# Shaping a nanobody against a DUF1697 protein

The target was a DUF1697 domain-containing protein from Kordiimonadales, possibly just one domain of it. The site combined a β-strand, a loop running into a helix, and a neighboring proline-containing patch.

Target sequence: MTVWIALFRGINVGGNNIVPMKELRTLLEGIGFSGVQTYIQSGNAVFSSSETSAEKIRTLILKSVEEKFGFTTKIMMLQRDELEAAVSANPFPEGEADPKMLHLFFLGARPENTDLAVFDQWKKDSESIALIGDVFYLHAREGIGRSKTAERAERLLAVSATARNWRSSCKILELAQSV

Starting nanobody: QVQLVESGGGLVQAGGSLRLSCAVSGRTSSSYLFGWFRQAPGKEREFVAGIRWKGDKTYVADSAKGRFTISRDNAKNSVYLQMDSLKPEDTALYYCAASQASTTNPYGTERLYAYWGQGTQVTVSS

Modelled complex:
Amino acid sequence: MTVWIALFRGINVGGNNIVPMKELRTLLEGIGFSGVQTYIQSGNAVFSSSETSAEKIRTLILKSVEEKFGFTTKIMMLQRDELEAAVSANPFPEGEADPKMLHLFFLGARPENTDLAVFDQWKKDSESIALIGDVFYLHAREGIGRSKTAERAERLLAVSATARNWRSSCKILELAQSV
Amino acid sequence: QVQLVESGGGLVQAGGSLRLSCAVSGRTSSSYLFGWFRQAPGKEREFVAGIRWKGDKTYVADSAKGRFTISRDNAKNSVYLQMDSLKPEDTALYYCAASQASTTNPYGTERLYAYWGQGTQVTVSS
Repeated sequence: MTVWIALFRGINVGGNNIVPMKELRTLLEGIGFSGVQTYIQSGNAVFSSSETSAEKIRTLILKSVEEKFGFTTKIMMLQRDELEAAVSANPFPEGEADPKMLHLFFLGARPENTDLAVFDQWKKDSESIALIGDVFYLHAREGIGRSKTAERAERLLAVSATARNWRSSCKILELAQSV
Repeated sequence: QVQLVESGGGLVQAGGSLRLSCAVSGRTSSSYLFGWFRQAPGKEREFVAGIRWKGDKTYVADSAKGRFTISRDNAKNSVYLQMDSLKPEDTALYYCAASQASTTNPYGTERLYAYWGQGTQVTVSS
């Protein structure tokens, strides 16, 4: 049995792509996943399965979401150990005291362009960034909402990215450890 | 991936000078941070100085400020730590380290640095 984490993108945003968390849990249970828990309306699900292919799991979930809710979304798949490693590797421990200002961007593939100097045009002096493994870390001391670094991260890294703040990342890991 | 090899350590009398070198090989970019850390016997490893590979920003820890200078030689793919006015408390194993990061200041905790050398011993006698 493998403990999986599914991070949804673009659900329950501004009244669009509405997925009630209770219905999401029921959907995941109906696929055959065990120990299903969700966290926050942005769509963070943890569960266990004997399936070892992230791509098969992602495809099953996407198909079921489209059939039930009528829209297509994107999902970042992680194993529990991957999220645990990402949290443990946090290069900005000072950001843990203000956990809404520290974000982990989980990358869909290893970036081909790893020169972070491309961010120099956009990054404020108050912001710190690091690329460790397949995770891009951003400590935005003035907040992410006006951060051009955050806005441009996916384009500049040229890979898909799904962001969660430190508070959410730690809570999702706690849930994955309880499965 | 980056490989780091330190050299230039040794025995020196208090008040003396040493220059440590870190030979950098493998894939690098202008966004890499390079730093020197040190670990004295029985103590935690601590940050000494940091520099961006581009060479545009440096930081030296308070304990070494005014005495140590970090620099880079692009032609030799090397990072240097010039240590002047050495004190017995500077005795430690000195490590070169590297990371892909852009921070507010080119300092950081150990966690910021993903690549490490094996270290070079500096011993400062009274």

Numbering is sequential along each chain, not by an antibody scheme. Nothing was measured: all structures and binding effects came from a model. The starting design served as the initial running best.

## The CDR loops at the strand and helix

The first mutant was S29G+R52N+T103E. Binder S29 had rested against target D115, R52 had formed a salt bridge with target D120, and T103 had grazed target F92, K123, E127 and S128. Predicted binding was reduced, and the model could not place the nanobody reliably. Losing the salt bridge may have mattered, but the mutations were not separated.

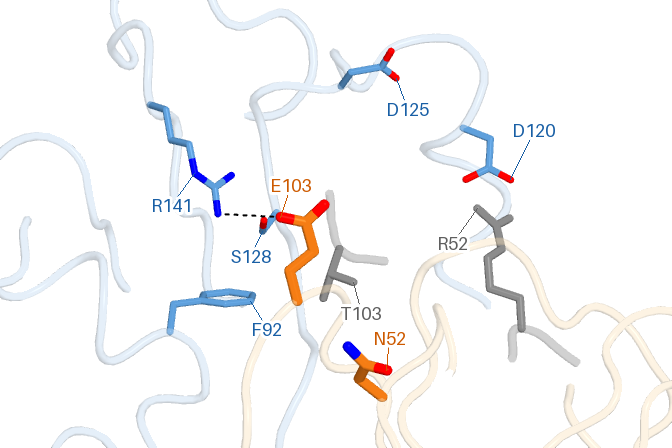
Binder T103E and R52N near target F92, D120 and S128, with old side chains gray, new ones orange and target residues blue. In every panel, a dashed line is a polar contact in that particular model; a bond that most other predictions lack is treated as absent in the text.

T103W changed that lightly touching threonine alone. It ranked worse, with no dependable placement. Sparse contact apparently did not mean room for an indole ring.

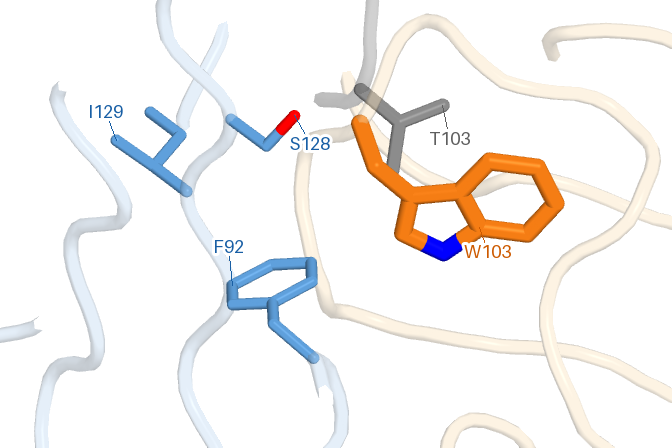
T103W, overlaid on the earlier pose, near target F92, S128 and I129.

In S29I+A101G+L112W, the replaced binder residues had touched target D115, A130 and the P91–F92 pair, respectively. The mutant scored below the running best, and its position was uncertain. Glycine could have loosened CDR3, or tryptophan crowded the patch.

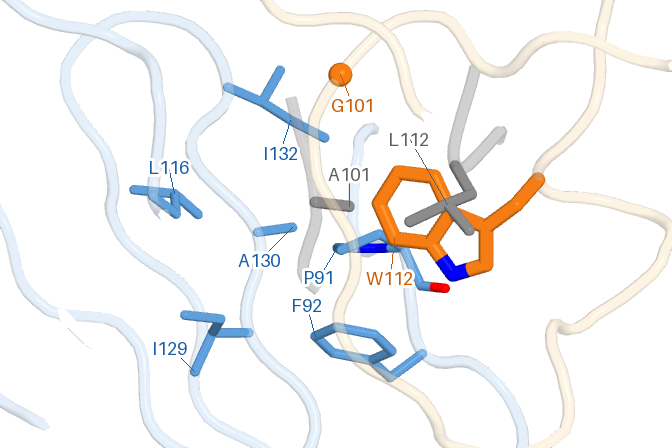
L112W and A101G near target P91, F92 and A130.

S31T added a methyl group to a CDR1 serine that had nestled against target D115, L116 and A117 and hydrogen-bonded to the L116 backbone. This was computed to be unfavorable, and no clear binding mode emerged. Since threonine keeps the hydroxyl, tight space was a plausible cause.

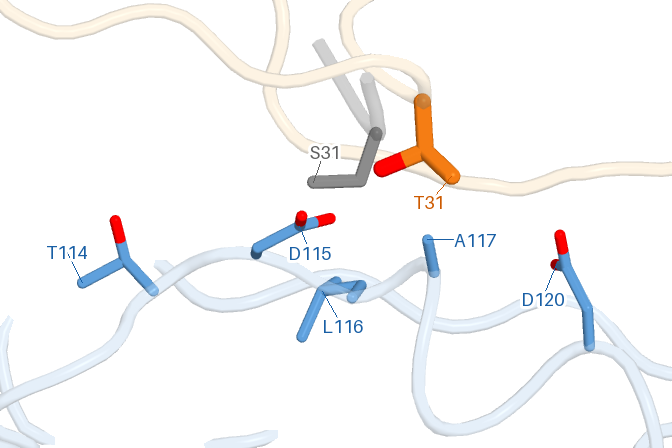
S31T beside target D115, L116 and A117.

S29L+T109Y+R111E altered the D115 contact and two CDR3 residues: T109 had leaned on target P93, and R111 had hydrogen-bonded to the target S88 backbone. The mutant was less likely to bind, by the model, and had no settled pose. Glutamate cannot normally donate a hydrogen bond to a backbone carbonyl, one possible explanation.

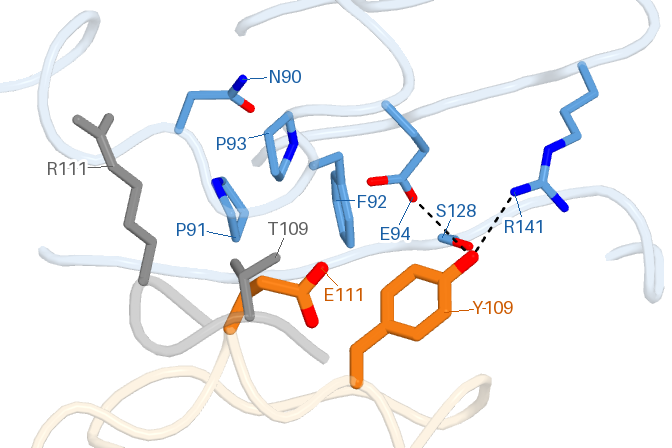
R111E and T109Y near target P91, P93 and E94.

S29N+S31K+R52W replaced two serines touching target D115 and the arginine paired with target D120. It ranked worse and could not be positioned with confidence. Lysine may have crowded position 31, while tryptophan could not form the salt bridge.

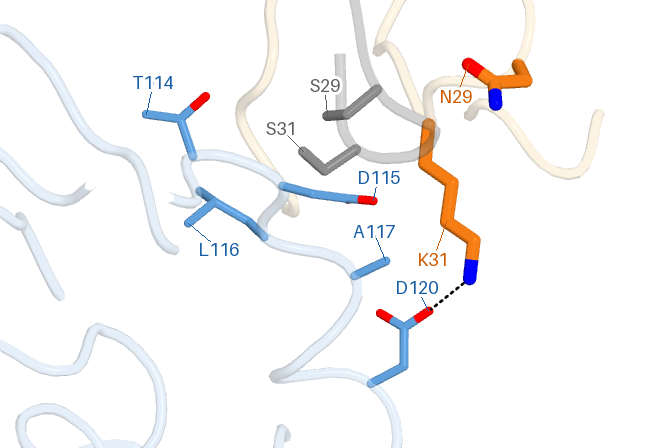
S31K and S29N near target D115, L116 and A117.

S31R+T104G+R111F removed side chains hydrogen-bonded to target L116 and S88, plus binder T104, which had bonded to target D125, S128 and R141. Predicted binding fell, leaving the arrangement unresolved. With several polar contacts disturbed, no single mutation could be blamed.

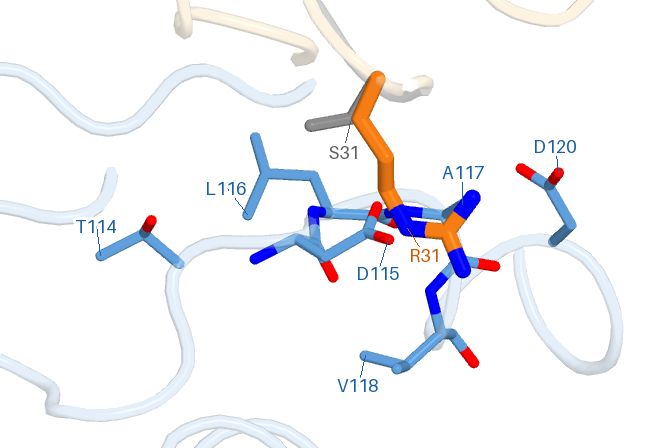
S31R, overlaid on the earlier pose, near target D115, L116 and D120.

L33A+S102L involved binder L33, which had no steady target contact, and S102, which had touched target K123 and paired backbones with target I129. The pair scored below the running best, without a trustworthy pose. Leucine might have obstructed strand pairing, or alanine weakened the nanobody's internal packing.

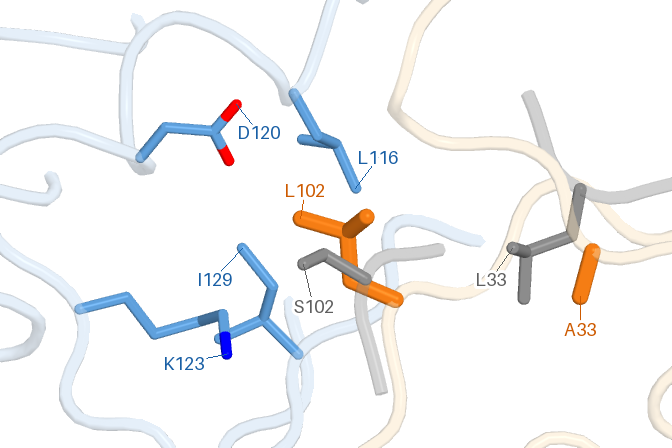
S102L and L33A near target K123 and I129.

## CDR3 and the edges of the strand

S30P+T103I+R111N changed binder S30, previously hydrogen-bonded to target D115, along with lightly engaged T103 and the arginine reaching target S88. The combination was computed to be unfavorable, and its placement was doubtful. Proline lacks both a hydroxyl and a backbone NH, and asparagine may have been too short.

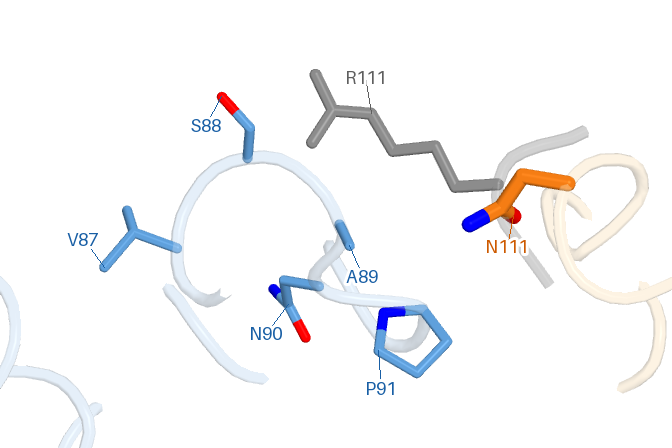
R111N near target S88, A89 and P91.

T104H+R111K+A114E replaced the threonine bonded to target D125, S128 and R141, the arginine bonded to target S88, and an alanine without steady contact. Predicted binding was improved, and all three mutations were carried forward. H104 lay against target S126 and R141, K111 kept the S88 bond while touching target A89 and P91, and E114 had no steady partner.

Elsewhere, binder R27 and R52 gained salt bridges to target D115 and D125, and binder Y107 met target E94, while S31 lost its packing against L116. Lysine plausibly suited position 111 as a long, positive hydrogen-bond donor, but the credit belonged to the set.

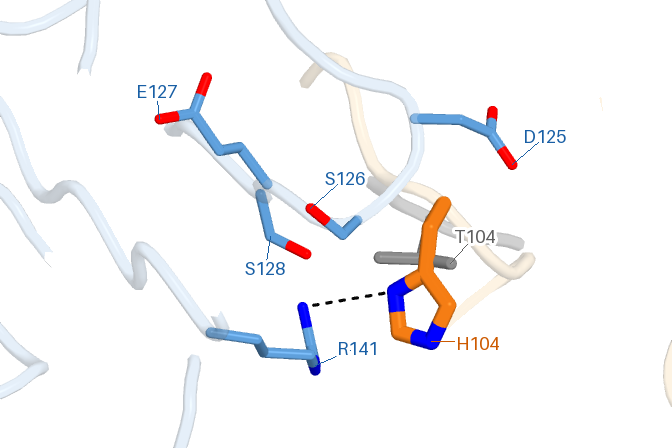
T104H near target D125, S126, S128 and R141.

S102P+T109A changed the serine paired with target I129 and a threonine now only brushing target P91 and P93. It ranked far worse than the new running best, with no reliable pose. Proline may have disrupted the strand pairing, although it was not tried alone.

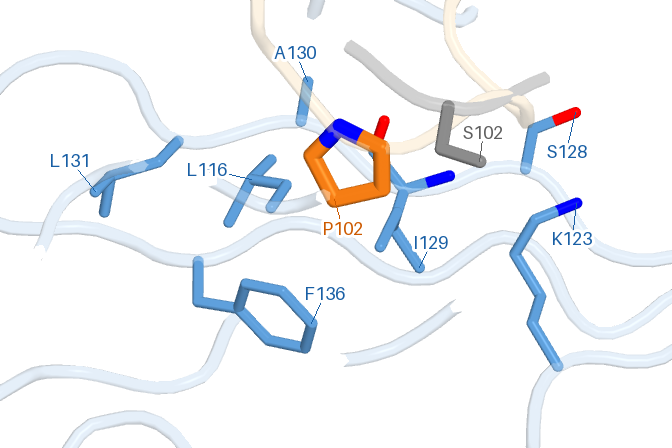
S102P, overlaid on the earlier pose, near target K123, I129 and A130.

## CDR1 and the loop before the helix

S29N came next by itself, replacing a serine that by then only skimmed target A117. It scored far above the running best and took its place. The pose shifted: N29 settled against target D115, and binder S30 and S31 gained hydrogen bonds to that aspartate. The R27–D115 and R52–D125 salt bridges disappeared, as did binder T103's contact with target F92.

Asparagine probably helped seat CDR1 around the carboxylate. Its earlier showing, alongside S31K and R52W on another background, had therefore been a poor guide to its own effect.

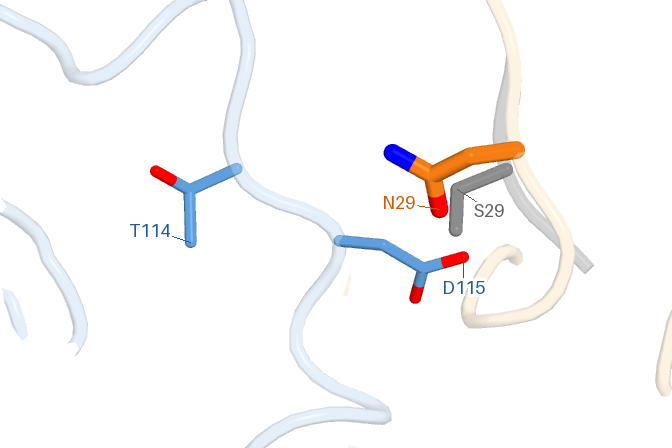
S29N near target T114 and D115, with the old binder overlaid on the new pose.

N29H+L33I exchanged that D115-contacting asparagine and a leucine still lacking steady contact. The mutant was more likely to bind, by the model, and both mutations were kept. H29 hydrogen-bonded to the target E112 backbone and lay along N113, T114 and D115, while I33 stayed off the interface.

Binder Q100 and H104 gained bonds to the target L116 and D125 backbones, and S31 touched A117, though Q100 lost its packing against target L131. Histidine's flat, polar ring seemed suited to the loop, but a contribution from I33 could not be excluded.

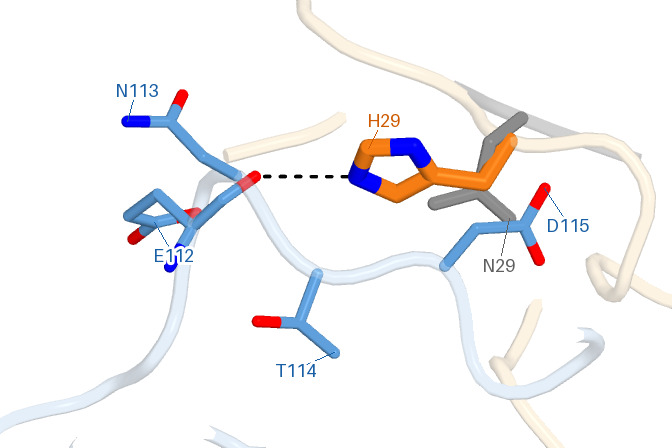
N29H beside target E112, N113, T114 and D115.

## The CDR3 base and the CDR1 serines

Binder Y115 had hydrogen-bonded to target R110 before the mutation Y115E. Predicted binding was sharply reduced, and no firm pose remained. Although glutamate complements arginine's charge, the tyrosine's reach or aromatic packing apparently mattered more.

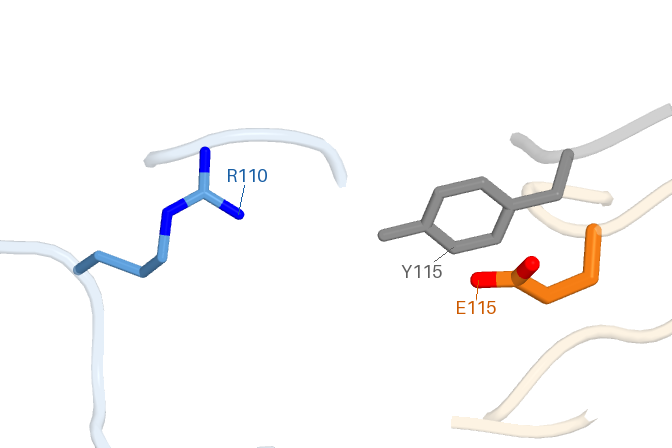
Y115E near target R110.

S30E+S31N+Y115R replaced that same tyrosine and both serines bonded to target D115. It ranked far worse, with an undetermined placement. Glutamate near target D115 and arginine near target R110 could both have met repulsion, and asparagine may have crowded position 31.

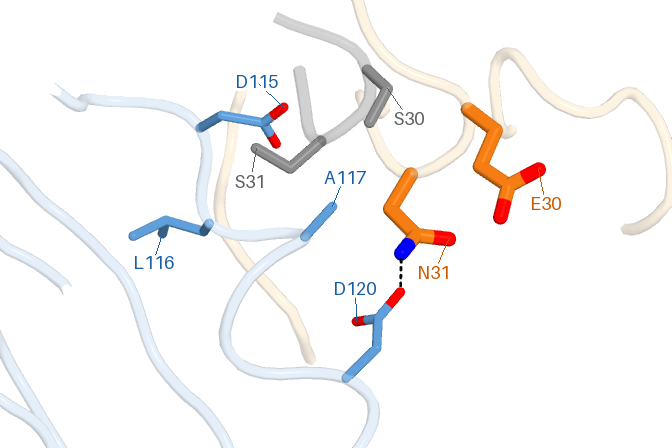
S31N and S30E near target D115, L116 and A117.

## The whole interface

The best design carried S29H+L33I+T104H+R111K+A114E. It ranked far better than the start, and its interface was predicted with confidence.

Final nanobody: QVQLVESGGGLVQAGGSLRLSCAVSGRTHSSYIFGWFRQAPGKEREFVAGIRWKGDKTYVADSAKGRFTISRDNAKNSVYLQMDSLKPEDTALYYCAASQASTHNPYGTEKLYEYWGQGTQVTVSS

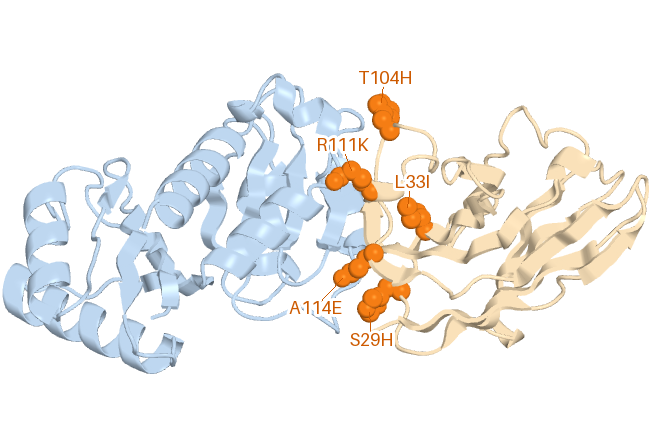
The final complex, target pale blue and binder pale orange, with side chains that differ from the start as orange spheres.

The predictions favored a polar CDR1 around target D115: serines at binder positions 30 and 31, and asparagine or histidine at 29. In CDR3, they favored retaining Q100 and S102, whose backbones paired with target L131 and I129, with small A101 between them and T103 bonded to target S128.

Around that core, the favored design set H104 and K111 against the target D125 and S88 backbones, L112 against target F92, and Y115 against target R110. Binder E114 eventually formed a salt bridge with R110 too, though its individual value was untested.

The predictions argued most directly against threonine at binder position 31, tryptophan at 103 and glutamate at 115. Less certainly, since these came only in combinations, they discouraged larger residues at 31, proline at 30 or 102, and losing the positive charge at 111.